Designing a minibinder for a GNAT family acetyltransferase

A tryptophan lines a hydrophobic pocket in our target, a GNAT family acetyltransferase, at a site that also offers exposed backbone and several arginines. The starting minibinder meets this site with a long loop and two helices.

Target sequence: MTQLQTVPKIMKVQLHQIEQAVDFAMRVRREVFPMMNHEQIPADLMQFREHYMETAGAVFLVAVTEEGGIVGSIGTLPYDGRIQMIEGRYPDQSAAEIVKCYVDPAYRRYGIGSLLVKELERVVREMPYTMLYLHTHRFLPGAVDFWERQGFTIVTEEHNEWQIVHMEKPAEK

Starting binder: GDDDDFYILDYDDLSPKKGFKNPKLLKLYIEALKEIKEEEGEDVDFYRVQKRWKKLLIKAGLLKKKQ

Co-folded model of the target and the binder:
Amino acid sequence: MTQLQTVPKIMKVQLHQIEQAVDFAMRVRREVFPMMNHEQIPADLMQFREHYMETAGAVFLVAVTEEGGIVGSIGTLPYDGRIQMIEGRYPDQSAAEIVKCYVDPAYRRYGIGSLLVKELERVVREMPYTMLYLHTHRFLPGAVDFWERQGFTIVTEEHNEWQIVHMEKPAEK
Amino acid sequence: GDDDDFYILDYDDLSPKKGFKNPKLLKLYIEALKEIKEEEGEDVDFYRVQKRWKKLLIKAGLLKKKQ
């Protein structure tokens, strides 16, 4: 029986939690996106400390239950300009790229995603970003609507099999 | 109100080099999502989506039927 008696605590991942955070992310990825190739761990998760704890402007937040279990995650990295569809839009690492947005499927419908986004925005407000950036997909039920409710707007779409929607929101100061 | 529909696929994993070697895997996953959404509404149960996806894969000859 899945019960969430209290709102999970949202916190920055600690050094001792890295393995748990990576394991959580990989488990959720396999369950929610089983069509992806999961033979290799993504580079940012493989080198977690370097990417999320030793990079200026990066952060990884986790939602933690009273029992200490991780049930949600959200991260940000300085956007590196790699995506051709939005080439030149975010110069000089001016955008925080939102990544690794996961909620344990058994813990959905408690608003954990909204709590994670709210706390991420609070944390990145202290950083020199001018924009928050992410992509999502038309085929994910409710996703575009979710991000629009968080104040994001559509920049452009890629009309391919991935149905990519590029979205942004000005960073609050 | 909140339905936690904030999942993000890693953009770099969408490349055929890393993430998608068979585009039919994605196509049938999207079909499974649509079927479950029609049956259960916007708050899809990803366990049911995965089971439906595997059923579609078997029908398409992309996964061997168990037993």

All structures and binding effects here are computed, not measured. Each candidate mutates the best design so far, and its mutations carry forward only where stated.

1. What do Ile30Gln and Asp43Glu do? Binder Ile30 rests against target Phe139, and binder Asp43 pairs with target Arg109. The candidate is predicted to bind much worse. It cannot be placed reliably on the target, so contacts offer no explanation.

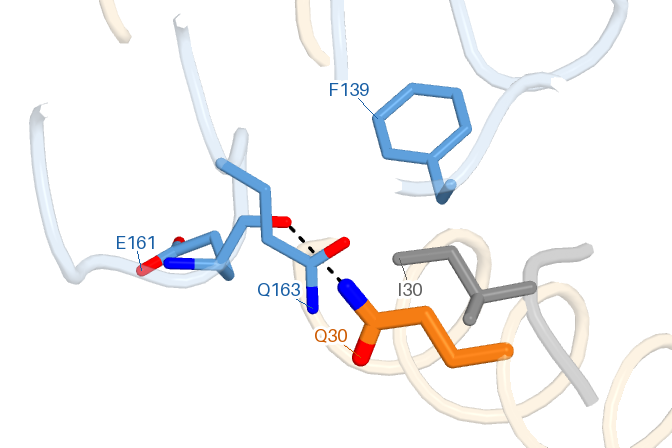
Ile30Gln near target Phe139 and Glu161, with the old side chain gray, the new one orange and target residues blue. Only one of the repeated predictions is pictured each time, with dashes for its possible hydrogen bonds; a bond that most other predictions lack is treated as absent in the text.

2. How do Asp5Lys and Asp13Met fare? These loop aspartates form salt bridges with target Arg108 and Arg29, respectively. The modelled interaction gets much weaker. The binder shifts, its lysine grazing target Pro141 and its methionine meeting target Phe33, Met36 and Trp162. Losing the bridges while adding positive charge near arginines may be responsible.

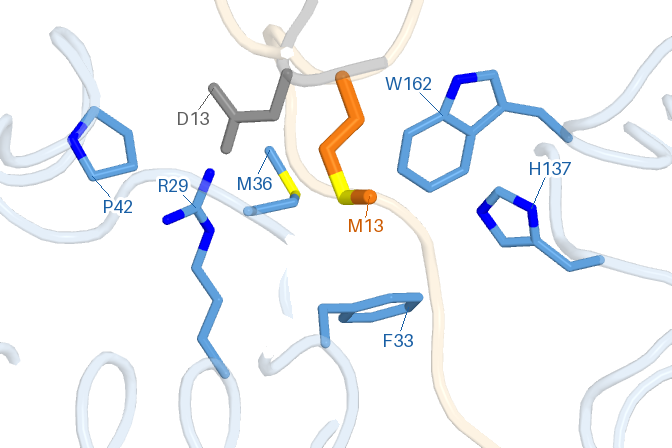
Asp13Met with target Arg29, Phe33, Met36 and Trp162.

3. What follows from Ile8Val and Leu33Lys? The isoleucine contacts target Ile98 and Cys101, the leucine target Phe139 and Pro141. This is a far poorer predicted binder. No dependable placement emerges, though lysine plausibly suits that nonpolar patch badly.

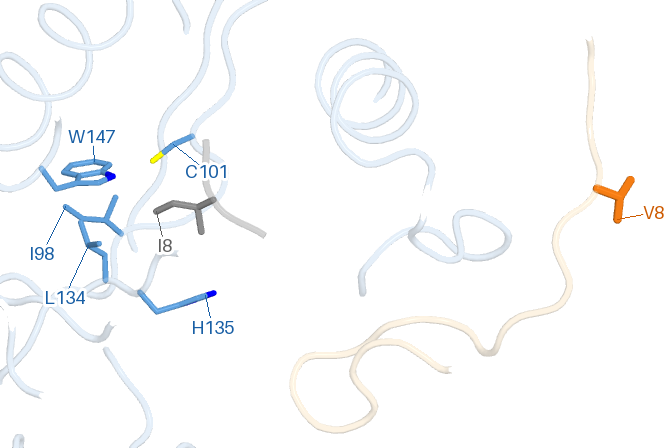
Ile8Val overlaid on the earlier pose, with target Ile98 and Cys101.

4. What about Asp4Pro with Tyr7Ile? The aspartate hydrogen-bonds to the target backbone at Arg109 and Gly111 through Gly113, while the tyrosine sits among target Val28, Val32, Phe33, Tyr102 and Val103. The pair is expected to reduce affinity. Proline instead meets target Gly142 and Phe146, and isoleucine target Cys101 and Trp147, suggesting that neither can fill its predecessor's niche.

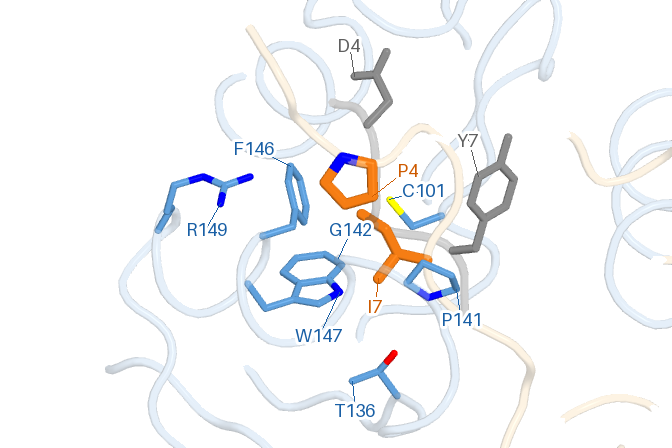
Asp4Pro and Tyr7Ile with target Cys101, Gly142, Phe146 and Trp147.

5. How do Leu9His and Glu42Arg compare? The leucine lies against target Phe33, Met36 and His137, and the glutamate skims target Pro141 and Gly142. A weaker binder is expected. Histidine gains a hydrogen bond to target Arg29, but the new arginine approaches target Arg149. Repulsion, or added polarity in a hydrophobic spot, could outweigh that gain.

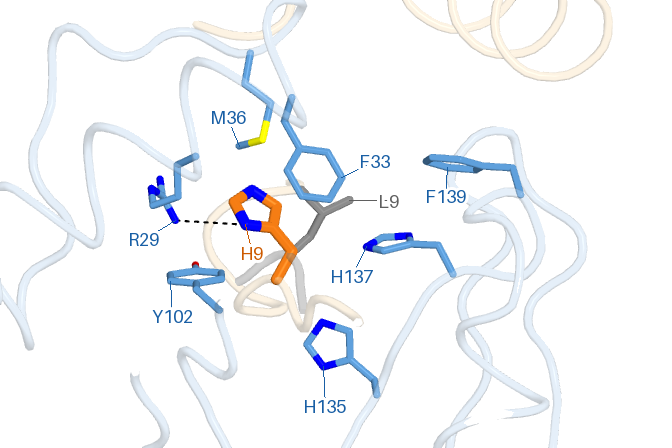
Leu9His with target Arg29, Phe33, Met36 and His137.

6. What happens with Phe6Met and Tyr7Gln? The phenylalanine occupies the pocket lined by target Phe146 and Trp147, and the tyrosine hydrogen-bonds to the backbone of target Val103. The candidate is predicted to bind worse. Methionine stays in the pocket, and glutamine keeps the bond but loses target Val28 and Tyr102. Flexible chains probably fill these spaces less well than rings.

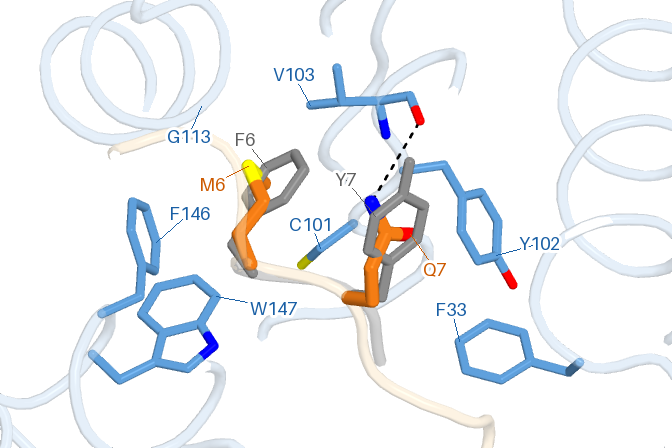
Phe6Met and Tyr7Gln with target Phe33, Val103, Phe146 and Trp147.

7. Where do Ile8Ser and Phe46Tyr lead? The isoleucine touches target Ile98 and Cys101, and the phenylalanine, in the second helix, touches target Val32. The modelled interaction gets stronger, and both mutations carry forward. Serine hydrogen-bonds to the backbone of target Lys100 and Cys101, while tyrosine adds contact with target Arg108. Satisfying exposed backbone may help, though either mutation could be responsible.

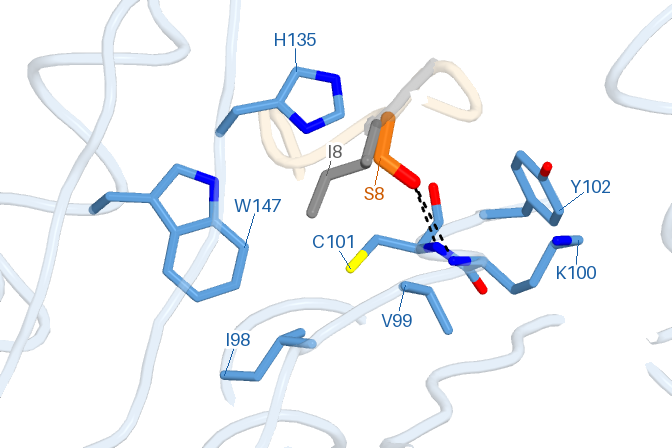
Ile8Ser with target Ile98, Lys100 and Cys101.

8. What do Leu26Phe and Ile30Met do in the first helix? Both original residues contact target Phe139, and the leucine also reaches target Met35, Glu161 and Trp162. This is expected to be a much weaker binder. Both replacements retain target Phe139, but the new ring misses target Trp162. The surface may prefer branched aliphatic shapes, although these modest changes hardly explain so large a drop.

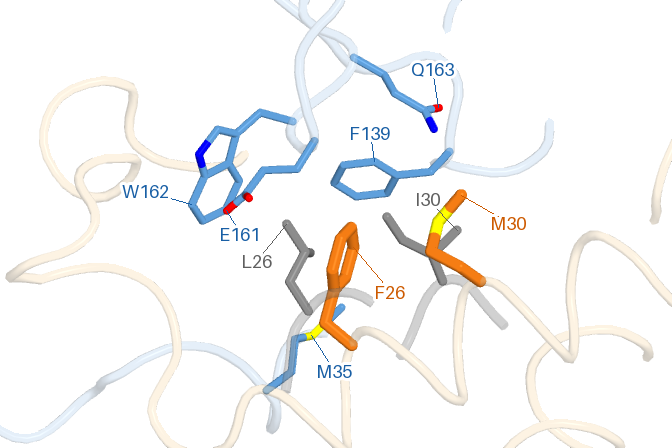
Leu26Phe and Ile30Met with target Met35, Phe139 and Trp162.

9. How do Leu14Ile and Trp53Phe fare? The leucine lies against target Trp162 and Ile164, the tryptophan against target Pro34 and Met35. The result is a better predicted binder, and both mutations are kept. The replacements have the same partners, so local contacts leave the gain unexplained. A salt bridge gained between binder Asp3 and target Arg149 may contribute.

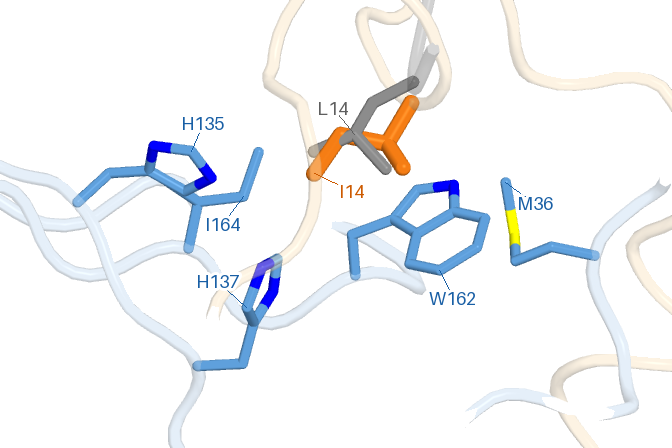
Leu14Ile with target Trp162 and Ile164.

10. What comes of Asp4Gln and Tyr7Asp? The aspartate bonds to the target backbone from Arg109 to Gly113, and the tyrosine nestles between target Val32, Phe33 and Val103. The candidate is predicted to bind far worse. The binder shifts, and neither new residue holds a lasting contact. Likely causes are the loss of a carboxylate suited to backbone amides and the introduction of charge at a hydrophobic site.

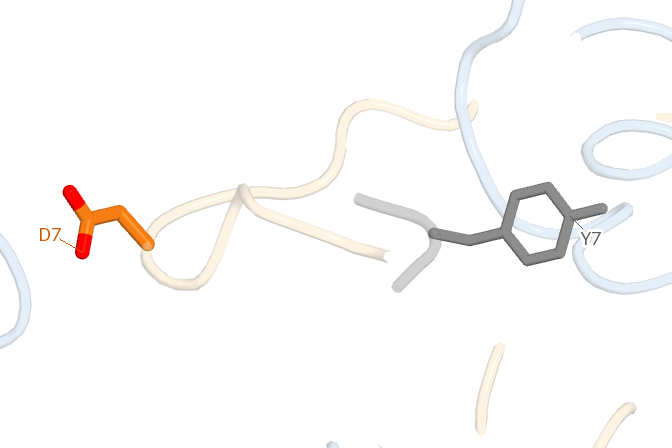
Tyr7Asp with the old binder overlaid on the new pose and no target residue near enough to draw.

11. What about Tyr7Phe with Phe53Trp? The tyrosine bonds to the backbone of target Val103, and binder Phe53 touches target Pro34 and Met35. Together they are expected to reduce affinity sharply. Both new rings keep most or all of their neighbours, but the bond to target Val103 disappears. The missing hydroxyl may matter, though its effect is not isolated.

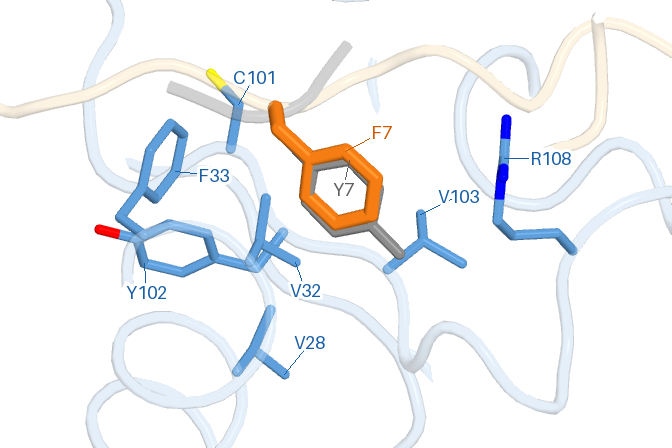
Tyr7Phe with target Val32, Phe33, Tyr102 and Val103.

12. How does Phe6Met combine with Phe53Trp? The first phenylalanine fills the pocket at target Trp147, and the second meets target Pro34 and Met35. The modelled interaction gets weaker. Tryptophan keeps the same partners, whereas methionine loses target Tyr102, Leu116 and Val117, which suggests a less completely filled pocket.

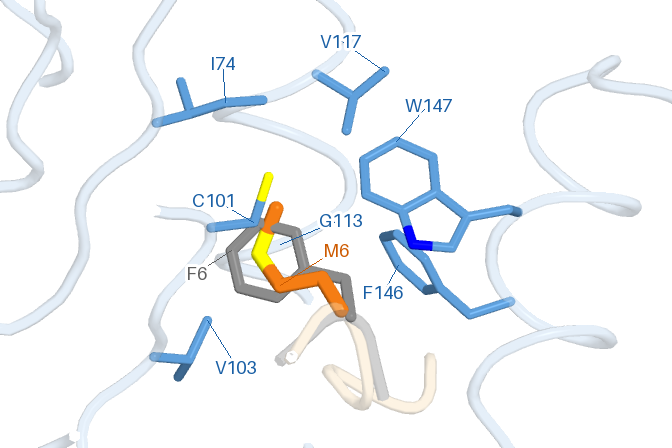
Phe6Met with target Val103, Val117, Phe146 and Trp147.

13. What happens with Tyr7Phe and Tyr47Lys? These tyrosines hydrogen-bond to the target's Val103 backbone and Glu31, respectively. The candidate is a poorer predicted binder. Both bonds vanish, and lysine only brushes target Glu31 despite their opposite charges. The result again hints that the hydroxyl of binder Tyr7 is useful.

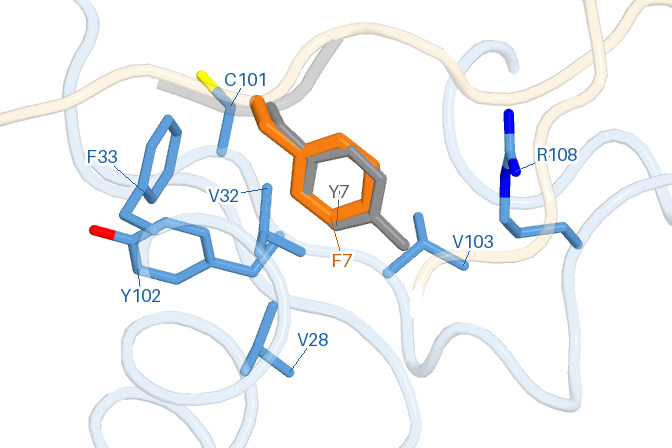
Tyr7Phe with target Val28, Phe33, Val103 and Arg108.

14. Where do Asp2Leu and Tyr11Phe lead? The aspartate grazes target Arg109, while the tyrosine bonds to target Glu158 and lies against target Ile83, His135 and Ile164. A much weaker binder is expected. Leucine only skims target Arg149, and phenylalanine keeps the ring contacts without the hydrogen bond. That lost bond is a plausible cause, as is reduced negative charge near the target's arginines.

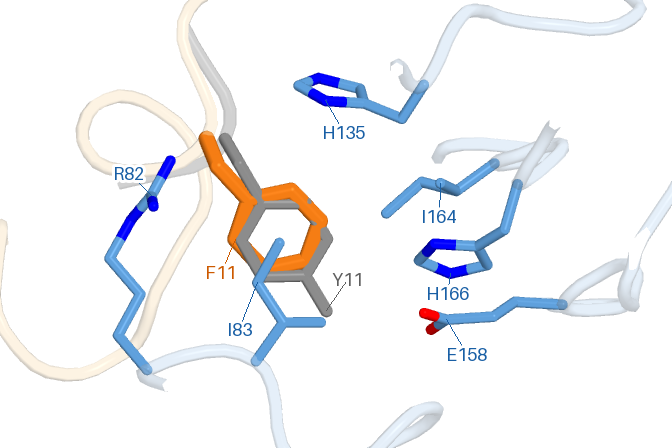
Tyr11Phe with target Ile83, His135, Glu158 and Ile164.

15. What do Asp5Asn and Asp43Asn do? Both aspartates form salt bridges with target Arg108 and Arg109. The mutations are expected to enhance affinity and carry forward. Binder Asn5 hydrogen-bonds to target Arg108, and the backbone of binder Asn43 to target Arg109. Neutral amides may preserve polar contact while easing repulsion within an acidic binder.

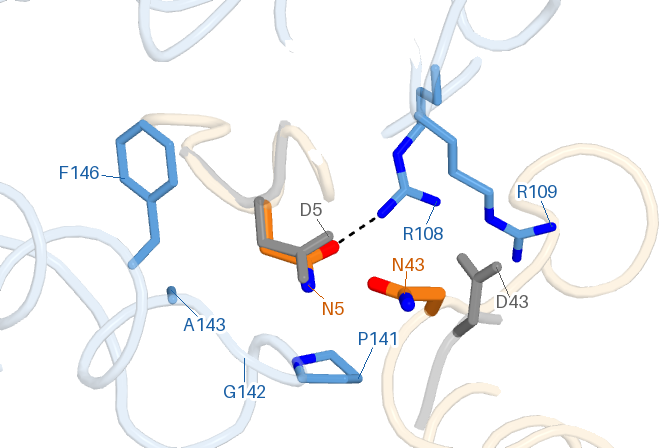
Asp5Asn and Asp43Asn with target Arg108, Arg109 and Gly142.

16. What follows from Asp10Trp and Glu42Ser? The aspartate pairs with target Arg29 and Lys100, close to target Asp44, and the glutamate bonds to the backbone of target Gly142. The modelled interaction gets far weaker. Tryptophan meets target Asp44, Leu77 and Val99, while serine finds no stable partner. The new packing probably cannot repay the lost polar interactions.

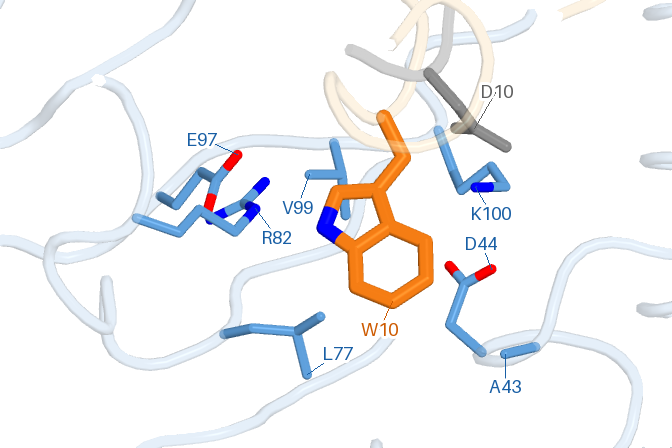
Asp10Trp with target Asp44, Leu77, Val99 and Lys100.

The best design overall is candidate 15, which carries Asp5Asn, Ile8Ser, Leu14Ile, Asp43Asn, Phe46Tyr and Trp53Phe. It is predicted to bind far better than the start, with a confidently modelled interface.

Final binder: GDDDNFYSLDYDDISPKKGFKNPKLLKLYIEALKEIKEEEGENVDYYRVQKRFKKLLIKAGLLKKKQ

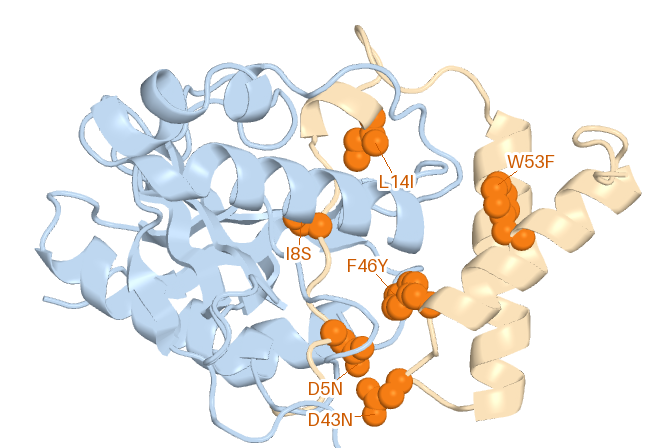
The final complex, with the target pale blue, the binder pale orange and side chains that differ from the start as orange spheres.

The predictions favor an interface carried by the binder's long loop: Asp4 against target backbone amides, aromatic Phe6 in the hydrophobic pocket, and Tyr7 and Tyr11 supplying both rings and hydroxyls. They also favor small, polar Ser8, nonpolar Leu9 and Ile14, and acidic Asp10 and Asp13 in that loop. On the binder's helices, aliphatic Leu26, Ile30 and Leu33 cover target Phe139, while binder Tyr46 and Phe53 meet target Val32 and Pro34. Neutral amides suit binder positions 5 and 43.

Because the mutations come in pairs, each preference remains an inference. The predictions argue against placing positive charge beside the target's arginines, putting polar groups on its nonpolar patches, stripping hydroxyls from the loop tyrosines, and trading the loop's salt bridges for hydrophobic bulk.